Designing a minibinder against the protease Prp

The target is Prp, a bacterial cysteine protease involved in ribosomal protein processing.

Target sequence: MIKVHLIKKDDQYISLEVVGHANYAEHGQDLVCAAVSAIVIGGFNAFNDSDIKSIELKEGYAFVEVDLNKGQEVLKVLEIQLKTLEESYPKYIKIK

Starting binder, 78 residues: YGFASSSSKKLQKAAAKEFKDLLEELLDDDDDDDDAAVAVLVNSIASFIAKAKKNGEVDDDVQELKELLEEFERKKAS

Here is the predicted structure of the unmutated complex.
């Protein structure tokens, strides 16, 4: 199961953390992992470097923290796309 | 002066390699179930390539990914 943790404060996106646990995929889970990877990699690549306070991307783990009032549109798109996957694949991805 | 461009380049290279591997698996197995997940993958790769082109950062990995995506979309459209 992929776990997404999105932190917001006062209508401001602060950070996004995505933890994937499957190095070996079950059927169906490979596609969800691929889709989550695509969303995260594409979204993290959309930030300007000046928006980013901290960023890490490695197998099974993705994290970004933005400076206050920066990167808001990118994080909003990430939230929407990840929620779309959660609606379609609730057994494989959970957003908190 | 800063390594800010280096960070984006590292992220771009990692993304291109992962997307290429994923597309190759899909092309190889002809698995066509779960259109929603495939659509997300294709759209994300297309956006990634467009951003690399806009930034003038199309290297061999991005170009190869672009050619693989075009082949994949051609196969799905027929």
């Amino acid at each position: 199961m992929i776990k997404v943790h999105l932190i917001k404060k006062d209508d401001q996106y602060i950070s996004l953390e995505v933890v994937g646990h499957a190095n070996y995929a079950e059927h169906g889970q490979d596609l969800v992992c691929a889709a989550v990877s695509a969303i995260v990699i594409g979204g993290f690549n959309a930030f300007n470097d000046s928006d980013i306070k901290s960023i890490e991307l490695k197998e099974g783990y993705a994290f970004v923290e933005v400076d206050l009032n920066k990167g808001q549109e990118v994080l909003k798109v990430l939230e929407i796309q990840l929620k779309t996957l959660e609606e379609s694949y609730p057994k494989y991805i959970k957003i908190k | 002066y800063g390594f800010a461009s280096s960070s984006s380049k590292k992220l771009q290279k990692a993304a291109a390699k992962e997307f290429k591997d994923l597309l190759e698996e899909l092309l190889d197995d002809d698995d066509d179930d779960d259109d929603a997940a495939v659509a997300v993958l294709v759209n994300s790769i297309a956006s990634f390539i467009a951003k690399a082109k806009k930034n003038g950062e199309v290297d061999d990995d991005v170009q190869e990914l672009k050619e693989l995506l075009e082949e994949f979309e051609r196969k799905k459209a027929s």

The site is mostly helical, taking in much of the target's stretch from Leu31 to Asp49, along with Gln81 and Leu85. It also includes the target's strand residues Ile55 and Leu57 and loop residues such as Tyr24, Ile52 and Tyr89.

All structures and binding outcomes here are computed predictions about the interface, with no experiment behind them. Every swap is made in the binder, and each trial is compared with the running best.

1. What does p.Ser44Asn do in helix 2? Prediction: it is expected to improve binding. The starting design cannot be placed reliably on the target, whereas Asn44 now rests against target Ala38 and hydrogen bonds to target Gln81. The amide may reach a polar partner that the shorter serine cannot. This design becomes the running best.

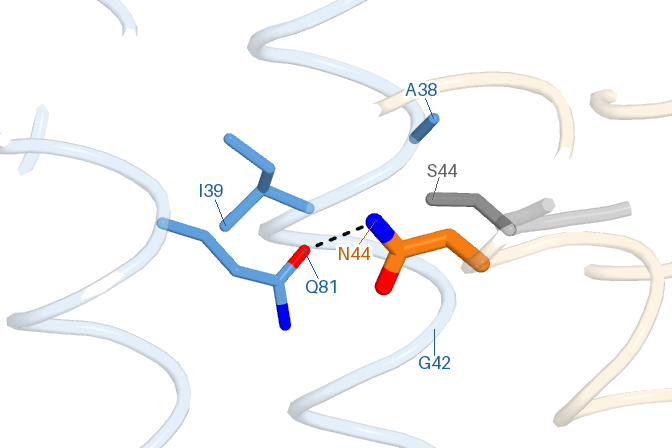
The swap p.Ser44Asn, with the old side chain in gray, the new one in orange, and target Ala38, Ile39, Gly42 and Gln81 in blue. Each close-up shows one of several predicted models, with close polar atoms joined by dashes; the text follows the consensus of the predictions, so the two can differ.

2. How does the loop swap p.Asp32Gly fare? Prediction: binding is modelled as about the same. Neither residue keeps hold of the target, so removing the charge and freeing the backbone seem to matter little. Asp32 stays.

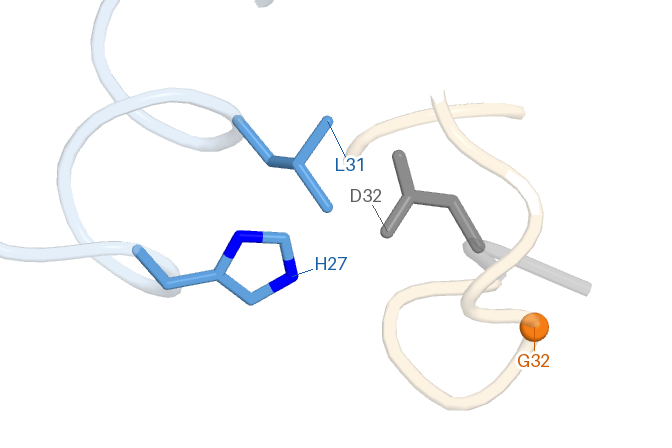
The swap p.Asp32Gly with target His27 and Leu31.

3. What follows from p.Ala15Thr in helix 1? Prediction: computed binding hardly changes. Ala15 grazes target Ile41, while threonine has no lasting contact. The binder shifts, bringing its Leu26 against target Asp30 and its Asp29 near that same negative charge. Its Leu41 moves from target Ala38 to Ala34, and its Phe19 and Phe48 leave target Gly42 and Asn45. Gains and losses may cancel, and Ala15 stays.

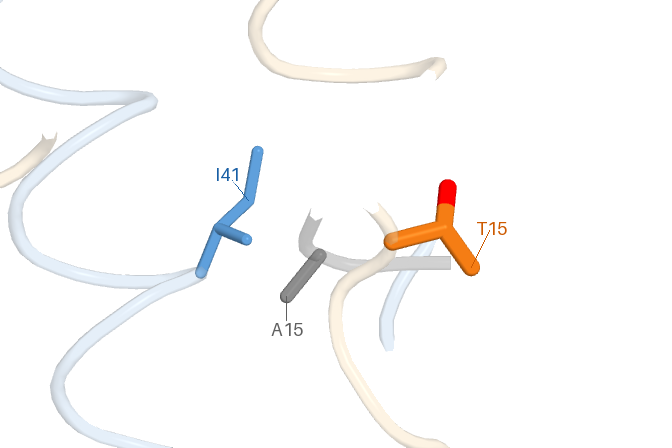
The swap p.Ala15Thr with target Ile41.

4. What about p.Glu25Leu, also in helix 1? Prediction: it should leave binding about level. Glu25 has no steady partner, whereas leucine meets target Leu31. Binder Leu22 also gains target Ala38, and binder Leu41 gains target Ala34 and Ala35. The contacts do not explain why this added packing brings no benefit. The swap is dropped.

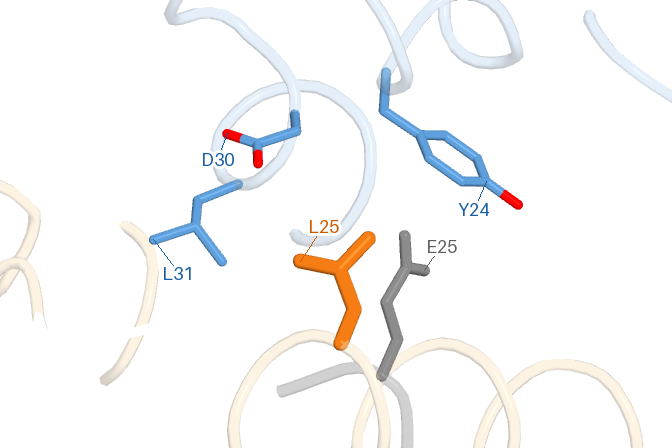
The swap p.Glu25Leu with target Tyr24, Asp30 and Leu31.

5. How does the design respond to p.Asp29Ile in the loop between the helices? Prediction: modelled binding improves. Aspartate makes no stable contact, and isoleucine only brushes target Leu31. With so little new packing, the gain may owe something to removing a negative charge near target Asp30. Ile29 is carried forward.

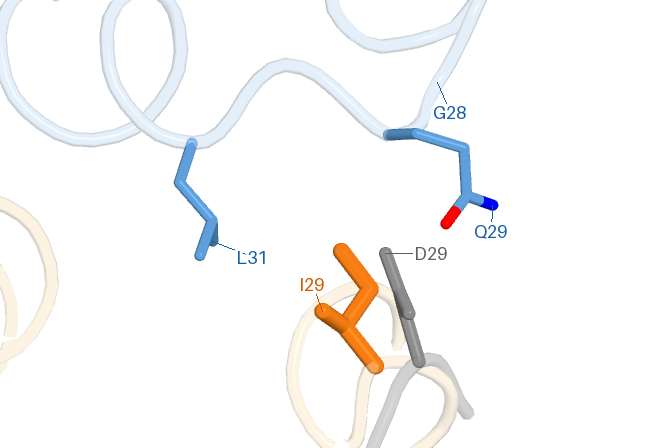
The swap p.Asp29Ile with target Gly28, Gln29 and Leu31.

6. What happens with p.Phe3Trp in the opening loop and p.Ala36Phe in helix 2? Prediction: the pair is expected to impair binding. Phe3 forms a backbone-to-backbone hydrogen bond with target Leu57, but tryptophan holds no contact. Ala36 touches target Tyr89, and phenylalanine extends this to target Thr84, Leu85 and Ser88, while binder Val40 loses target Leu85. Either the lost bond or the altered packing could be responsible. Neither swap is kept.

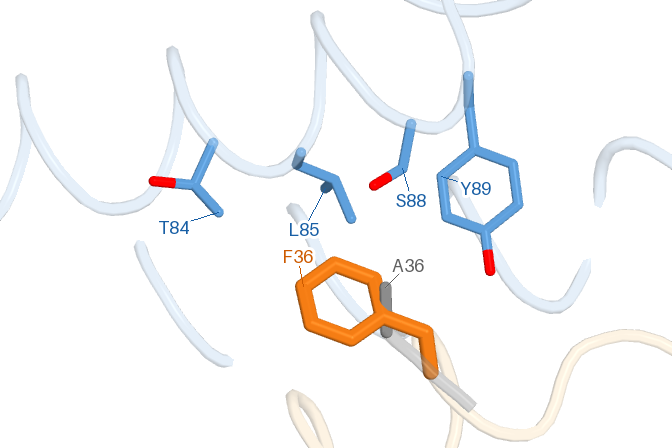
The swap p.Ala36Phe with target Thr84, Leu85, Ser88 and Tyr89.

7. What comes of p.Tyr1Ser at the chain's start together with p.Ser7Arg in helix 1? Prediction: the pair is expected to improve binding. Ser1 gives up tyrosine's faint contacts with target Leu57, Lys58 and Glu59. Where Ser7 only skims target Asp49, arginine forms a salt bridge with it and lies against it and target Ile55. Binder Leu26 also gains target Asp30. Charge pairing plausibly helps in this design, though the trial cannot separate the swaps. Both are kept.

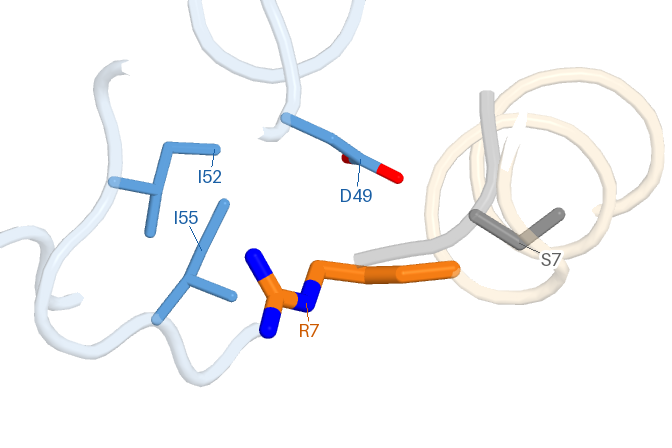
The swap p.Ser7Arg with target Asp49, Ile52 and Ile55.

8. What is the effect of p.Glu18Thr in helix 1? Prediction: it is computed to impair binding severely. Glutamate leans on target Ile41, which threonine scarcely reaches. Binder Leu26 loses target Asp30 and Ala34, and binder Val38 loses target Leu31, although binder Arg7 gains a hydrogen bond to the backbone of target Asp49. Short and beta-branched, threonine may both lack reach and suit the helix poorly. Glu18 stays.

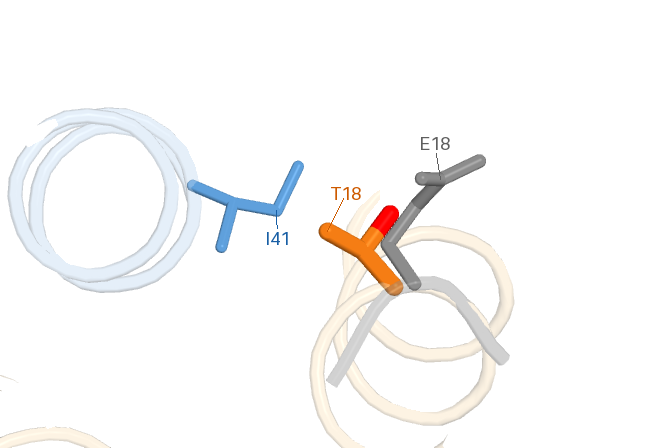
The swap p.Glu18Thr with target Ile41.

9. How does p.Arg7Met in helix 1 turn out? Prediction: modelled binding is impaired. Methionine keeps neither the salt bridge to target Asp49 nor the packing against that residue and target Ile55. New contacts of binder Ala4 with target Asp49 and binder Asn44 with target Ile39 apparently fail to compensate. Arg7 stays.

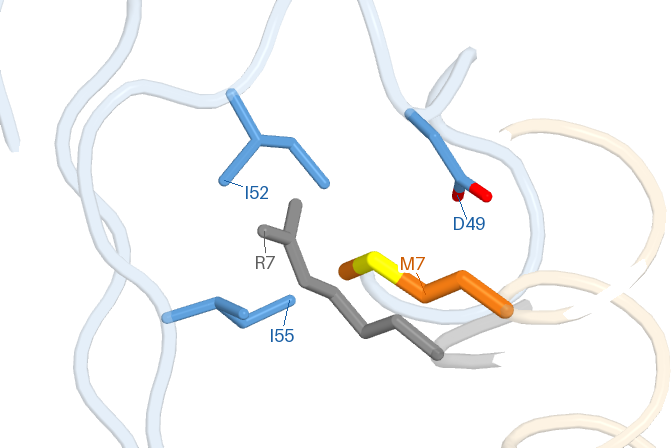
The swap p.Arg7Met with target Asp49, Ile52 and Ile55.

10. What does p.Leu41Ile bring to helix 2? Prediction: it is computed to improve binding. Leucine sits against target Ala34, while isoleucine covers target Ala34, Ala35 and Ala38. Binder Phe19 gains target Gly42, though binder Leu26 leaves target Asp30, Leu31 and Ala34. Branching nearer the backbone may fit this low, alanine-rich surface better. Ile41 joins the running best.

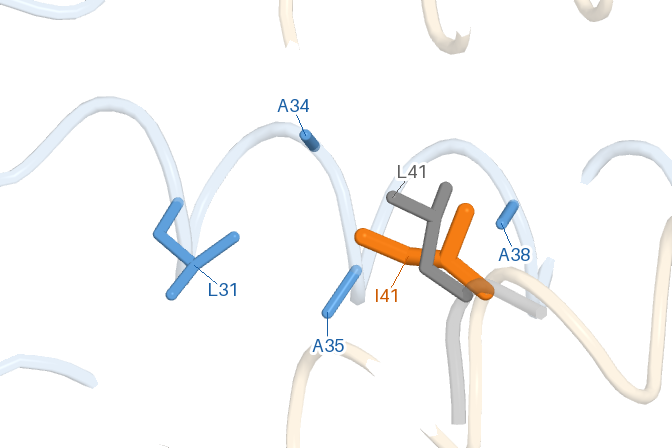
The swap p.Leu41Ile with target Leu31, Ala34, Ala35 and Ala38.

11. And p.Arg7Val, back in helix 1? Prediction: little change in binding is expected. In the running best, Arg7 now hydrogen bonds to the backbone of target Asp49 and touches target Ile52, without the salt bridge. Valine just grazes target Asp49, and binder Val40 gains target Ala35. There may be less to lose here than in the methionine trial, so arginine is not always essential. The swap is dropped.

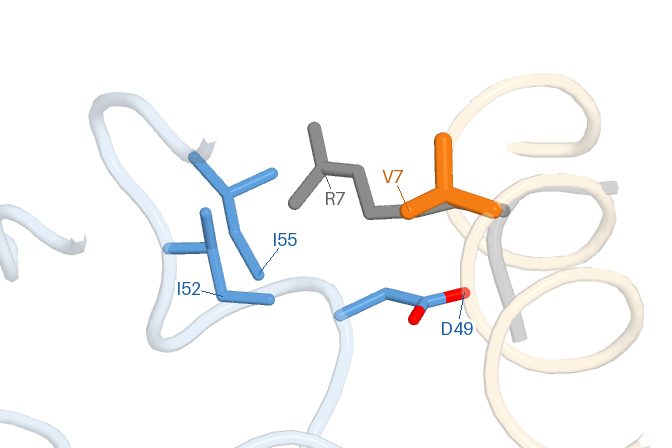
The swap p.Arg7Val with target Asp49, Ile52 and Ile55.

12. What does reversing a helix 1 charge with p.Glu25Arg do? Prediction: computed binding holds steady. Glutamate lightly touches target Ala25 and Ala34, and arginine is just as loose against target Gly28 and Ala34. Binder Ile29 takes over from binder Val38 on target Leu31, and binder Asp34 gains packing and a hydrogen bond with target Tyr24. Position 25 seems indifferent to charge, and Glu25 stays.

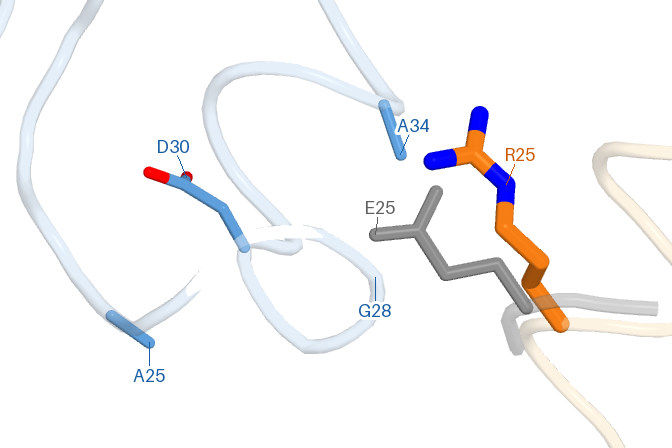
The swap p.Glu25Arg with target Ala25, Gly28, Asp30 and Ala34.

13. Where does p.Ala37Leu in helix 2 lead? Prediction: modelled binding improves. Alanine contacts target Leu31 and Tyr89, with a backbone hydrogen bond to the latter. Leucine loses that bond but keeps both partners and adds target Val32, probably filling this hydrophobic patch more fully. Binder Ile29 replaces binder Val38 on target Leu31, binder Asp34 hydrogen bonds to target Tyr24, and binder Val40 meets target Ala35. Leu37 is carried forward.

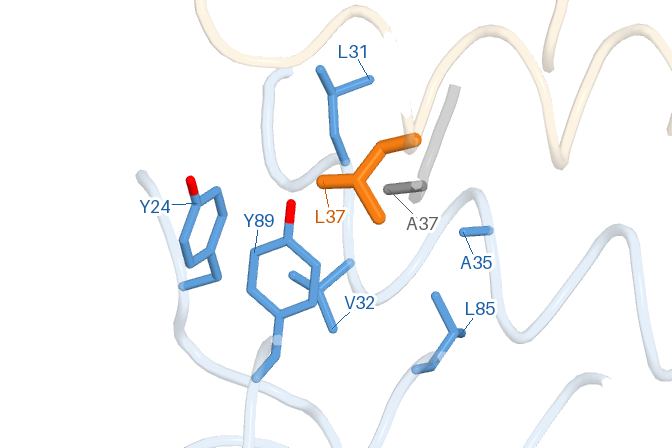
The swap p.Ala37Leu with target Tyr24, Leu31, Val32, Ala35, Leu85 and Tyr89.

14. What about the next residue along, with p.Val38Ala? Prediction: binding is expected to remain similar. Valine's marginal contact with target Leu31 disappears, binder Leu26 picks up that residue, and binder Lys51 loses target Ala46. The valine appears to contribute little, but the running best is unchanged.

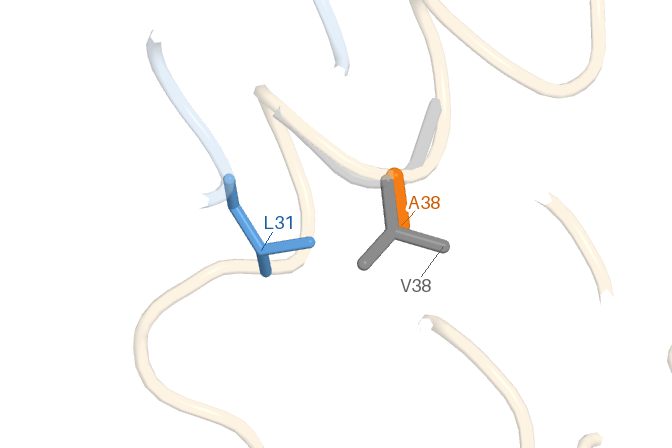
The swap p.Val38Ala with target Leu31.

15. How does p.Val42Thr in helix 2 compare? Prediction: it is modelled as roughly neutral for binding. Neither side chain steadily engages the target, which may be why exchanging a methyl for a hydroxyl is tolerated. Val42 stays.

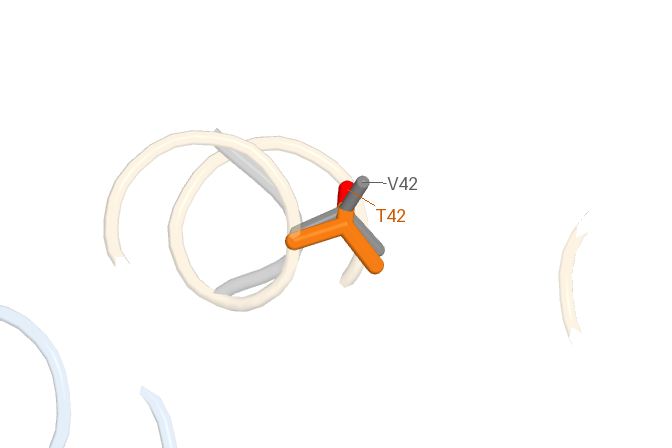
The swap p.Val42Thr, with no target residue near enough to draw.

16. What results from p.Asn55Leu, later in helix 2? Prediction: computed binding is much the same. Neither residue has a lasting target contact, so the added hydrophobic surface seems to find no partner. Asn55 stays.

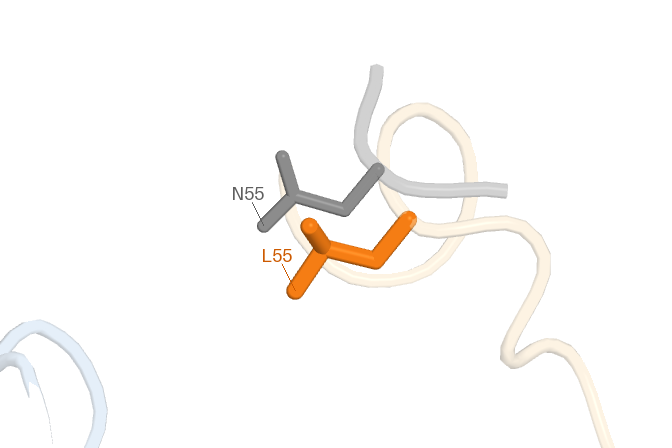
The swap p.Asn55Leu, with no target residue within drawing range.

17. What do p.Ala15Gly in helix 1 and p.Val40Ala in helix 2 do together? Prediction: they are computed to impair binding. Ala15 brushes target Ile41 and Asn45, and glycine only the former. Val40 fits against target Ala35 and Ile39, whereas alanine merely skims target Ala35 and Ala38. Binder Gln12, Leu22 and Ile29 also lose their holds on target Asn45, Ala38 and Leu31, respectively. Glycine may loosen the helix and alanine may leave a gap, but their effects cannot be separated. Both are dropped.

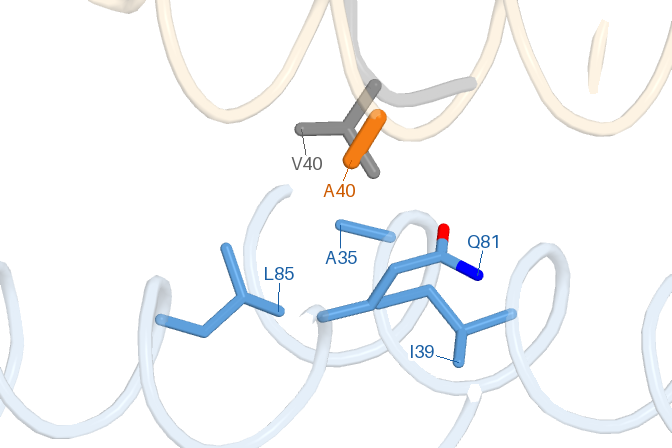
The swap p.Val40Ala with target Ala35, Ile39, Gln81 and Leu85.

18. How does p.Asn44Met in helix 2 fare? Prediction: it is expected to impair binding greatly. Methionine retains target Ala38 and adds target Ile39 and Gly42, but loses the hydrogen bond to target Gln81. Binder Asp34 switches its hydrogen bond from target Tyr24 to Tyr89, and binder Gln12 and Ile29 lose target Asn45 and Leu31. Since asparagine also beats serine, a polar group with suitable reach seems to matter more here than extra packing. Asn44 stays.

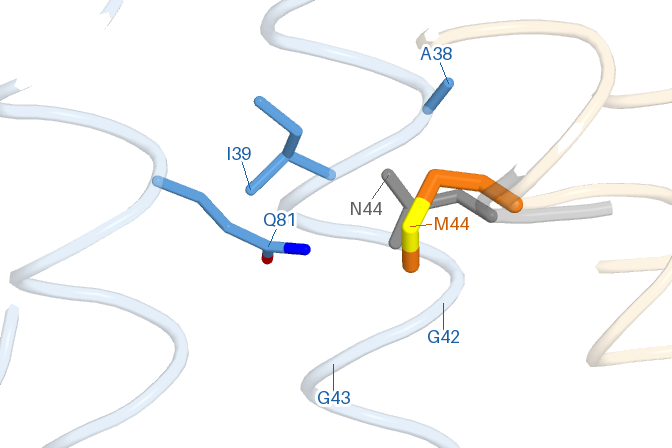
The swap p.Asn44Met with target Ala38, Ile39, Gly42, Gly43 and Gln81.

The overall best is the design from trial 13, carrying p.Tyr1Ser, p.Ser7Arg, p.Asp29Ile, p.Ala37Leu, p.Leu41Ile and p.Ser44Asn. It is predicted to bind far better than the start, and its interface is modelled with confidence.

Final binder: SGFASSRSKKLQKAAAKEFKDLLEELLDIDDDDDDALVAVIVNNIASFIAKAKKNGEVDDDVQELKELLEEFERKKAS

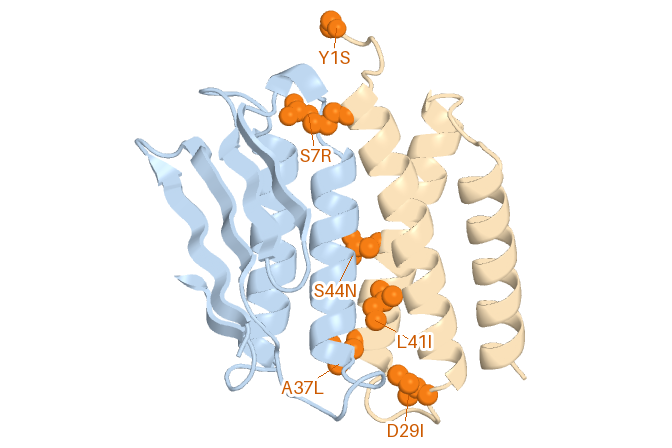
The final complex, with the target in pale blue, the binder in pale orange, and side chains that differ from the start as orange spheres.

What does this target want? The predictions favor a hydrophobic face on binder helix 2, with leucine at 37 against target Leu31, Val32 and Tyr89, valine at 40 against target Ala35 and Ile39, and isoleucine at 41 over target Ala34, Ala35 and Ala38. Beside them, they favor asparagine at 44, bonded to target Gln81. On helix 1, binder Glu18, Phe19 and Leu22 together cover target Ala34, Ala38, Ile41 and Gly42.

At the edges, the predictions prefer isoleucine to aspartate at binder position 29, and support arginine at 7 near target Asp49, although valine does about as well in one background. They give little reward for the swaps tried at binder positions 25, 32, 38, 42 and 55. They argue most strongly against methionine at 44 and threonine at 18, and also against methionine at 7, enlarging 3 and 36 together, and shrinking 15 and 40 together.